# Design review: a minibinder against Bacillus subtilis single-stranded DNA-binding protein B

Target sequence: MFNQVMLVGRLTKDPDLRYTSAGAAVAHVTLAVNRSFKNASGEIEADYVNCTLWRKTAENTALYCQKGSLVGVSGRIQTRSYENEEGVNVYVTEVLADTVRFMDPKPREKAAD

Starting binder, 74 residues: SNYMQNVLDFMKDMRDYARRSGDLNLKYQFFALIELNGIKLKSANRKVEEVTSIDDFLSYMDPVIAELERKIAQ

The site is a set of target strands and neighboring loops, with a nonpolar patch formed by target Met6, Val8 and Met103. The binder's first helix crosses this patch and reaches target Gln4 and Arg101, while its second extends to target Ser36 and Leu70. All structures and binding outcomes here come from computational prediction, not from laboratory measurement.

Each mutant is made from, and compared with, the best design so far, called the incumbent. Residues belong to the binder unless marked as the target's.

## 1. Leu36Glu and Asn37Ser

Introduced into this binder, Leu36Glu and Asn37Ser are a large predicted improvement for binding. In helix 2, Leu36 only rests against target Leu70. Glu36 keeps that contact, forms a salt bridge and a backbone hydrogen bond with target Arg10, and hydrogen-bonds to target Asn34. Position 37 only grazes target Leu70 before and after, so the glutamate is the likelier contributor. Both changes carry forward.

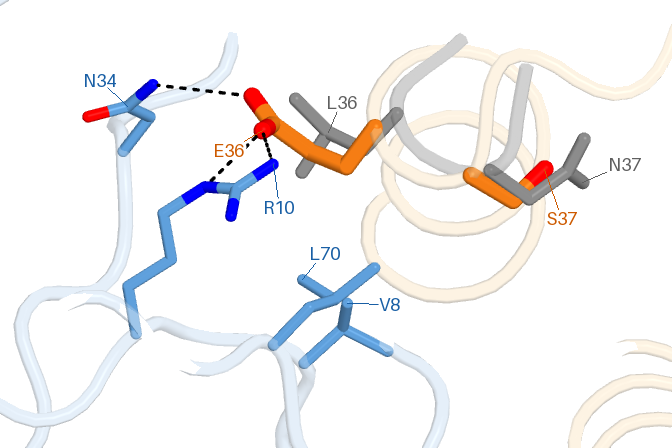
Leu36Glu and Asn37Ser, with old side chains in gray, new ones in orange, and target Val8, Arg10, Asn34 and Leu70 in blue. In every panel, a dashed line is a polar contact in that particular model; a bond that most other predictions lack is treated as absent in the text.

## 2. Phe10Asp and Ser37Arg

Phe10Asp with Ser37Arg appears to impair predicted binding severely. Phe10, in helix 1, lies against target Met6, Val8, Gly72, Val73, Arg101 and Met103, whereas Ser37 is peripheral. The mutant cannot be placed reliably, plausibly because burying a charge on this largely nonpolar surface is costly.

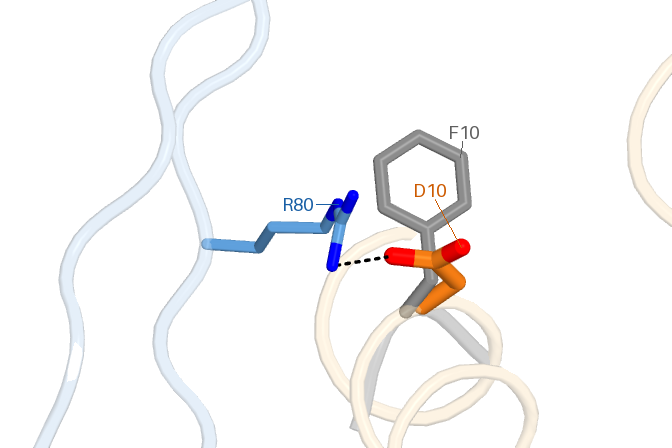
Phe10Asp with target Arg80, the old binder overlaid on the new pose.

## 3. Tyr17Lys and Tyr28Thr

Against the incumbent, Tyr17Lys with Tyr28Thr is computed to bind more weakly. In helix 1, Lys17 keeps the tyrosine's contacts with target Phe2 and Met6 but loses its packing and hydrogen bond with target Gln4. Thr28 still meets target Ser36. Ser21 also leaves target Phe2, suggesting a looser fit at this edge.

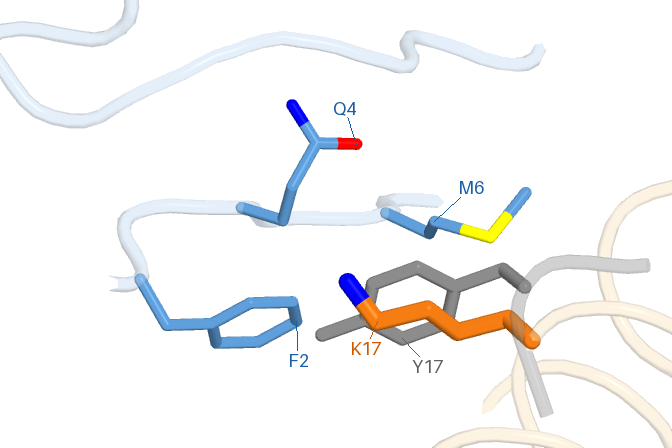
Tyr17Lys beside target Phe2, Gln4 and Met6.

## 4. Gln29Ile and Glu36Val

For Gln29Ile with Glu36Val, we'd expect much weaker binding than the incumbent's. Gln29, in helix 2, touches target Leu7 and hydrogen-bonds to the backbone of target Val8. No dependable pose emerges, but neither nonpolar replacement could supply the original side chain's polar bonds.

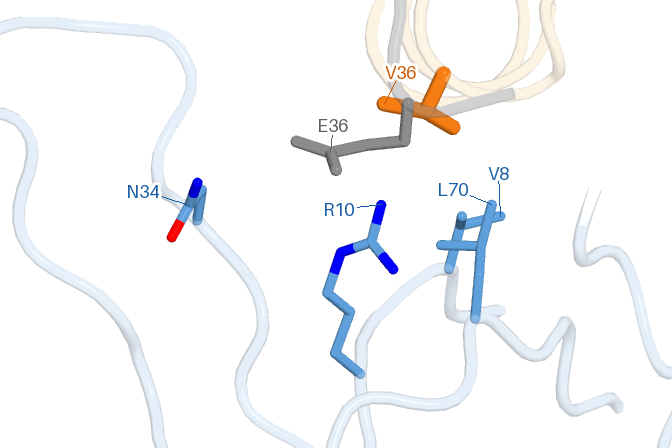
Glu36Val with target Val8, Arg10, Asn34 and Leu70.

## 5. Gln29Ile and Glu36Ile

Introduced together, Gln29Ile and Glu36Ile are a major setback for predicted binding. The binder's placement is again uncertain. Isoleucine offers more nonpolar surface than valine at position 36, but is equally unable to pair with target Arg10.

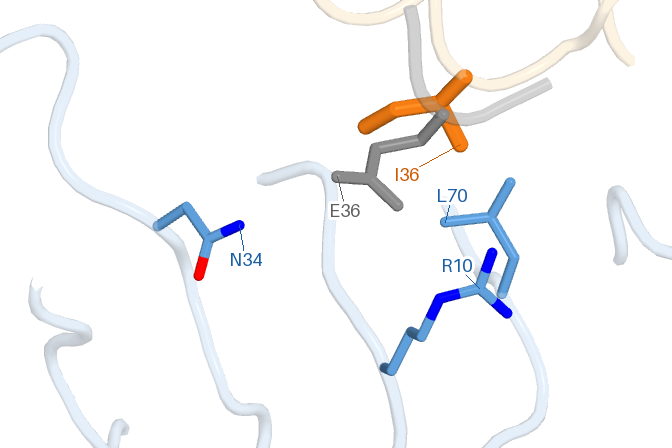
Glu36Ile with target Arg10, Asn34 and Leu70.

## 6. Ser21Thr and Glu67Asp

Ser21Thr with Glu67Asp appears to improve modelled binding slightly. Thr21, in helix 1, meets target Phe2 as serine does, perhaps helped by its extra methyl group. Position 67, in helix 3, makes no lasting target contact either way, and Tyr17 loses its hydrogen bond to the backbone of target Gln4. The contacts do not clearly explain the gain. Both changes are kept.

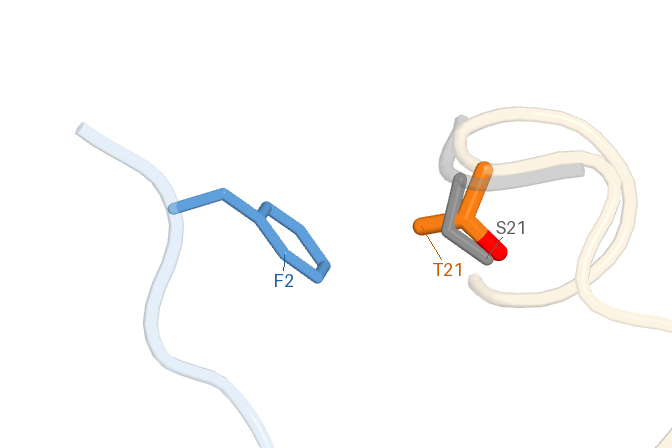
Ser21Thr beside target Phe2.

## 7. Asn6Phe and Arg20Gln

Compared with the incumbent, Asn6Phe with Arg20Gln is predicted to bind far more weakly. In helix 1, Asn6 hydrogen-bonds to the backbone of target Phe102, while Arg20 only brushes target Gln4. Phenylalanine's side chain cannot make that bond, a possible cause, though the mutant's geometry is unresolved.

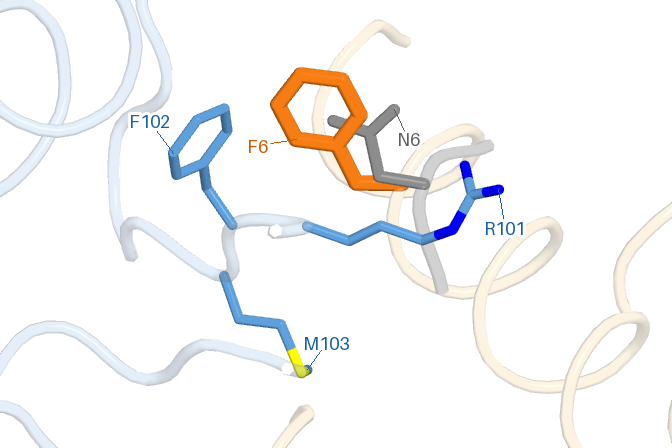
Asn6Phe with target Arg101, Phe102 and Met103.

## 8. Leu26Met and Glu36Phe

For Leu26Met with Glu36Phe, we'd expect binding to fall far below the incumbent's. Met26, in helix 2, keeps leucine's contact with target Met6. Phe36 lies against target Asn34 and Leu70 but gives up the salt bridge and hydrogen bond to target Arg10. Packing apparently cannot replace that pairing.

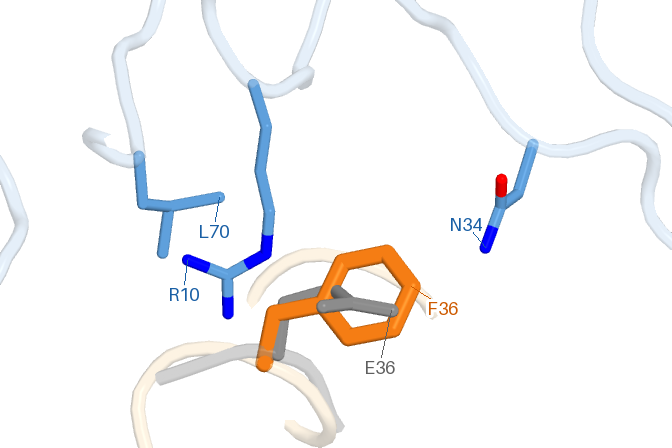
Glu36Phe with target Arg10, Asn34 and Leu70.

## 9. Val7Tyr and Phe10Thr

In this binder, Val7Tyr and Phe10Thr are a severe setback for computed binding. There is no trustworthy pose to inspect. Threonine is probably too small to cover Phe10's patch, and tyrosine may crowd the spot where Val7 meets target Met103.

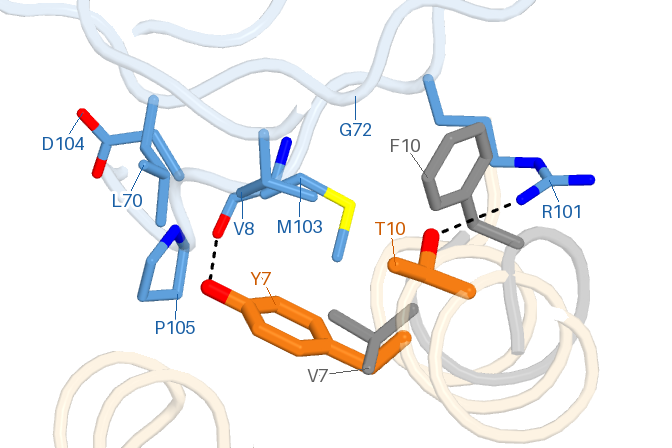
Phe10Thr and Val7Tyr with target Val8, Leu70, Gly72, Arg101, Met103, Asp104 and Pro105.

## 10. Asn6Glu and Gln29Tyr

Asn6Glu with Gln29Tyr appears to weaken predicted binding greatly. Glu6 retains the hydrogen bond to the backbone of target Phe102 and adds packing. Tyr29 loses glutamine's bond to the backbone of target Val8 and only skims the surface. Leu33 also leaves target Val8, and Tyr17 and Thr21 leave target Phe2, so the bulky ring may unseat both helices.

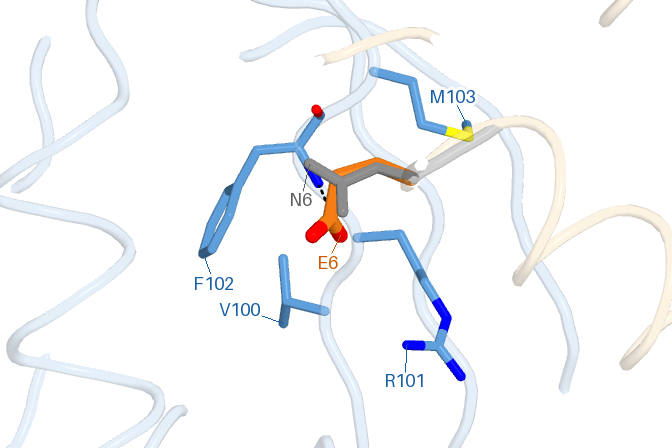
Asn6Glu with target Val100, Arg101, Phe102 and Met103.

## 11. Met14Ile and Tyr17Thr

Set against the incumbent, Met14Ile with Tyr17Thr is weaker in predicted binding. Both positions still touch target Met6, but the short threonine misses target Phe2 and Gln4. Asp9 loses its salt bridge to target Arg101, and Gln29's hydrogen bond moves from target Val8 to target Met6, suggesting a shifted fit.

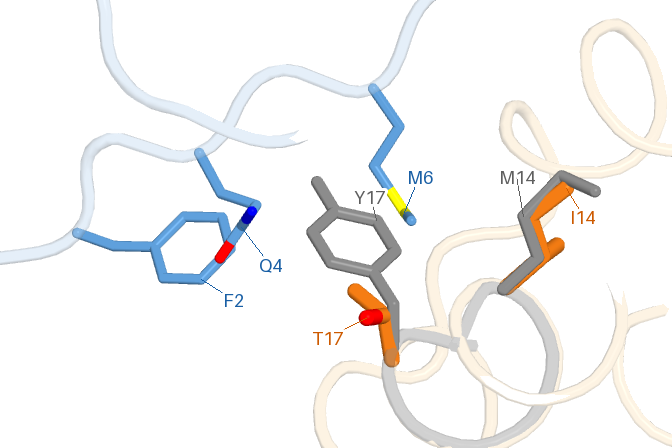
Tyr17Thr and Met14Ile beside target Phe2, Gln4 and Met6.

## 12. Phe10Ala and Tyr17Glu

With Phe10Ala and Tyr17Glu, we'd expect far weaker binding than the incumbent's. Both aromatic rings flanking target Met6 are removed, and the lost nonpolar cover may be why no convincing complex emerges.

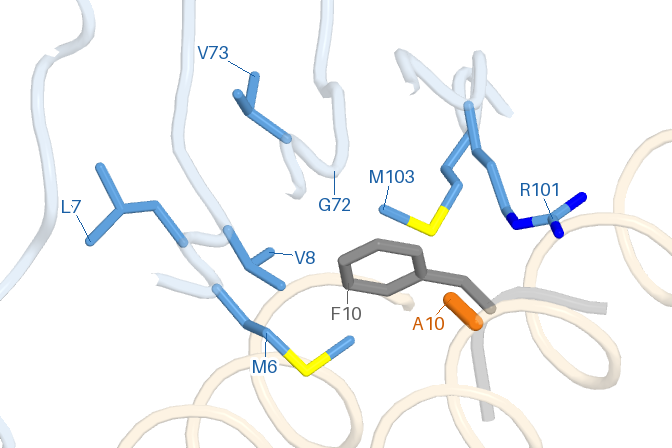
Phe10Ala with target Met6, Leu7, Val8, Gly72, Val73, Arg101 and Met103.

## 13. Asn6Glu and Phe10Val

Introduced into the incumbent, Asn6Glu and Phe10Val are a large setback for modelled binding. The pose is uncertain. Valine is nonpolar but probably cannot span from target Met6 to target Met103 as Phe10 does. Asn6Glu, shared with mutant 10, may also contribute.

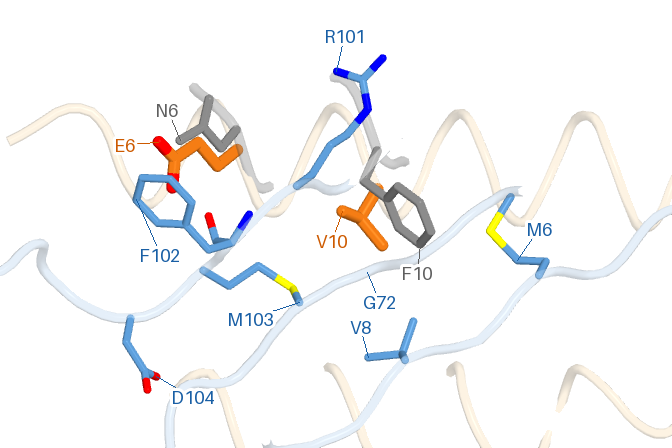
Phe10Val and Asn6Glu with target Met6, Val8, Gly72 and Arg101 through Asp104.

## 14. Phe10Ser and Glu36Trp

Phe10Ser with Glu36Trp appears to damage computed binding badly. The changes remove both the ring on the nonpolar patch and the charge facing target Arg10. Either loss could explain why the mutant has no well-defined placement.

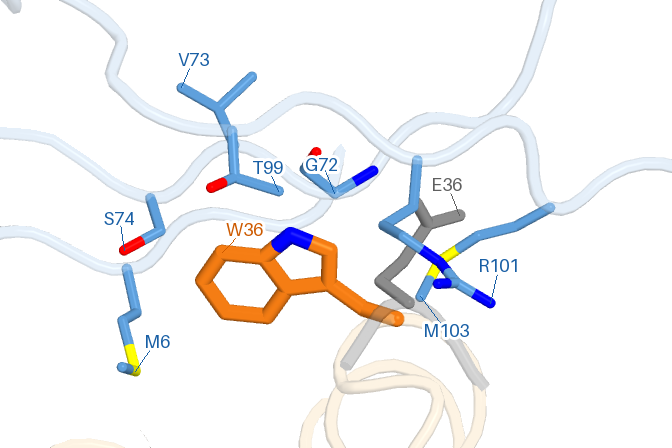
Glu36Trp with target Met6, Gly72, Val73, Ser74, Thr99, Arg101 and Met103, the old binder overlaid on the new pose.

## 15. Asp9Gln and Leu26Val

Relative to the incumbent, Asp9Gln with Leu26Val is predicted to bind more strongly. Gln9, in helix 1, keeps aspartate's packing against target Arg101 without the salt bridge, which may be dispensable because Asp13 also supplies one. Val26 still meets target Met6, and Arg20 gains a hydrogen bond to target Gln4. Both changes carry forward.

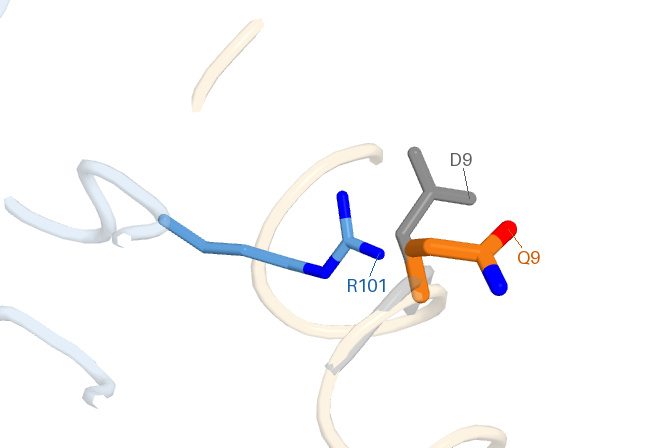
Asp9Gln beside target Arg101.

## 16. Phe10Met and Glu36Arg

For Phe10Met with Glu36Arg, we'd expect much poorer binding than the incumbent's. With no reliable pose, the explanation is tentative: flexible methionine lacks Phe10's flat packing face, and Arg36 would bring a like charge toward target Arg10.

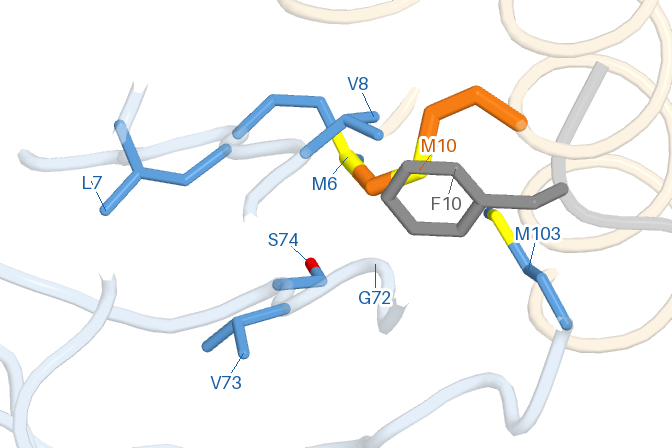
Phe10Met with target Met6, Leu7, Val8, Gly72, Val73, Ser74 and Met103.

## 17. Tyr3Asn and Met14Ile

Made together, Tyr3Asn and Met14Ile are a setback for predicted binding. Early in helix 1, Tyr3 lies along target Met103, Asp104 and Pro105. Asn3 adds a hydrogen bond to the backbone of target Met103 but loses the proline, and Ile14 scarcely reaches target Met6. Reduced packing at either position could be responsible.

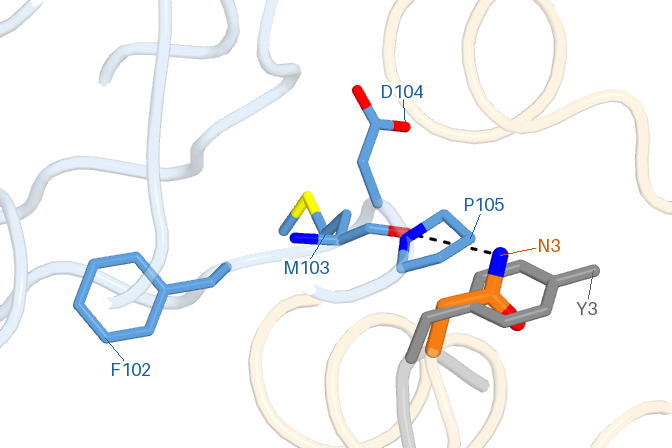
Tyr3Asn beside target Phe102, Met103, Asp104 and Pro105.

## 18. Asp13Glu and Val26Leu

Asp13Glu with Val26Leu appears to leave predicted binding about the same. Glu13 preserves the salt bridge from helix 1 to target Arg101, suggesting that either acid length fits. Leu26 touches target Met6 more lightly than valine does. The incumbent stays.

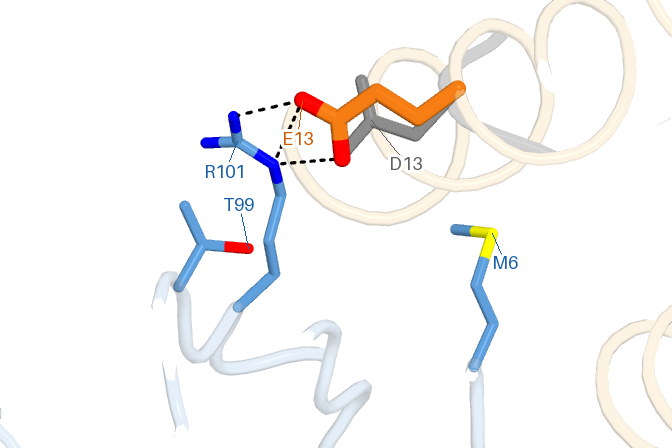
Asp13Glu with target Met6, Thr99 and Arg101.

## 19. Gln9Asp and Tyr17Leu

Versus the incumbent, Gln9Asp with Tyr17Leu is computed to bind more weakly. Asp9 restores its salt bridge to target Arg101, and Leu17 keeps tyrosine's contacts with target Gln4 and Met6. However, Arg20 loses its hydrogen bond to target Gln4 and Val26 leaves target Met6, which may outweigh the extra charge pair.

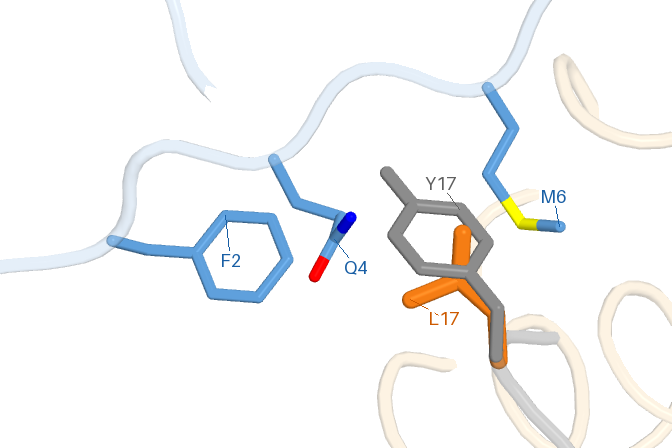
Tyr17Leu beside target Phe2, Gln4 and Met6.

## The resulting design

The best design is mutant 15, carrying Asp9Gln, Ser21Thr, Leu26Val, Leu36Glu, Asn37Ser and Glu67Asp. Its interface is modelled with confidence, and it is predicted to bind far better than the starting binder.

Final sequence: SNYMQNVLQFMKDMRDYARRTGDLNVKYQFFALIEESGIKLKSANRKVEEVTSIDDFLSYMDPVIADLERKIAQ

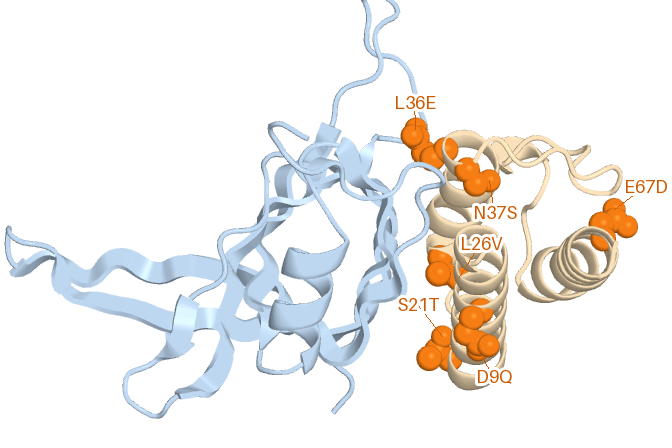
The final complex, with the target pale blue, the binder pale orange, and side chains that differ from the start as orange spheres.

## What this target wants

Every mutant pairs two changes, so preferences at single positions are inferences. The predictions favor a nonpolar center with polar partners around it. Phe10 covers the patch around target Met6, Val8 and Met103, and every mutant replacing it fares far worse, even with valine or methionine. At position 36 they favor glutamate, paired with target Arg10 and Asn34, over nonpolar, aromatic or positive side chains.

They also favor the amides Asn6 and Gln29, which bond to the target backbone, and broad or long side chains for packing: Tyr3 along the target loop at Pro105, and Met14 and Tyr17 at target Met6. One acid at position 13 seems sufficient for target Arg101, with neutral Gln9 alongside, and position 26 appears to accept valine or leucine. The predictions argue against shrinking the aromatic residues, replacing the backbone-binding amides with bulky hydrophobic groups, or trading the salt bridge to target Arg10 for more packing.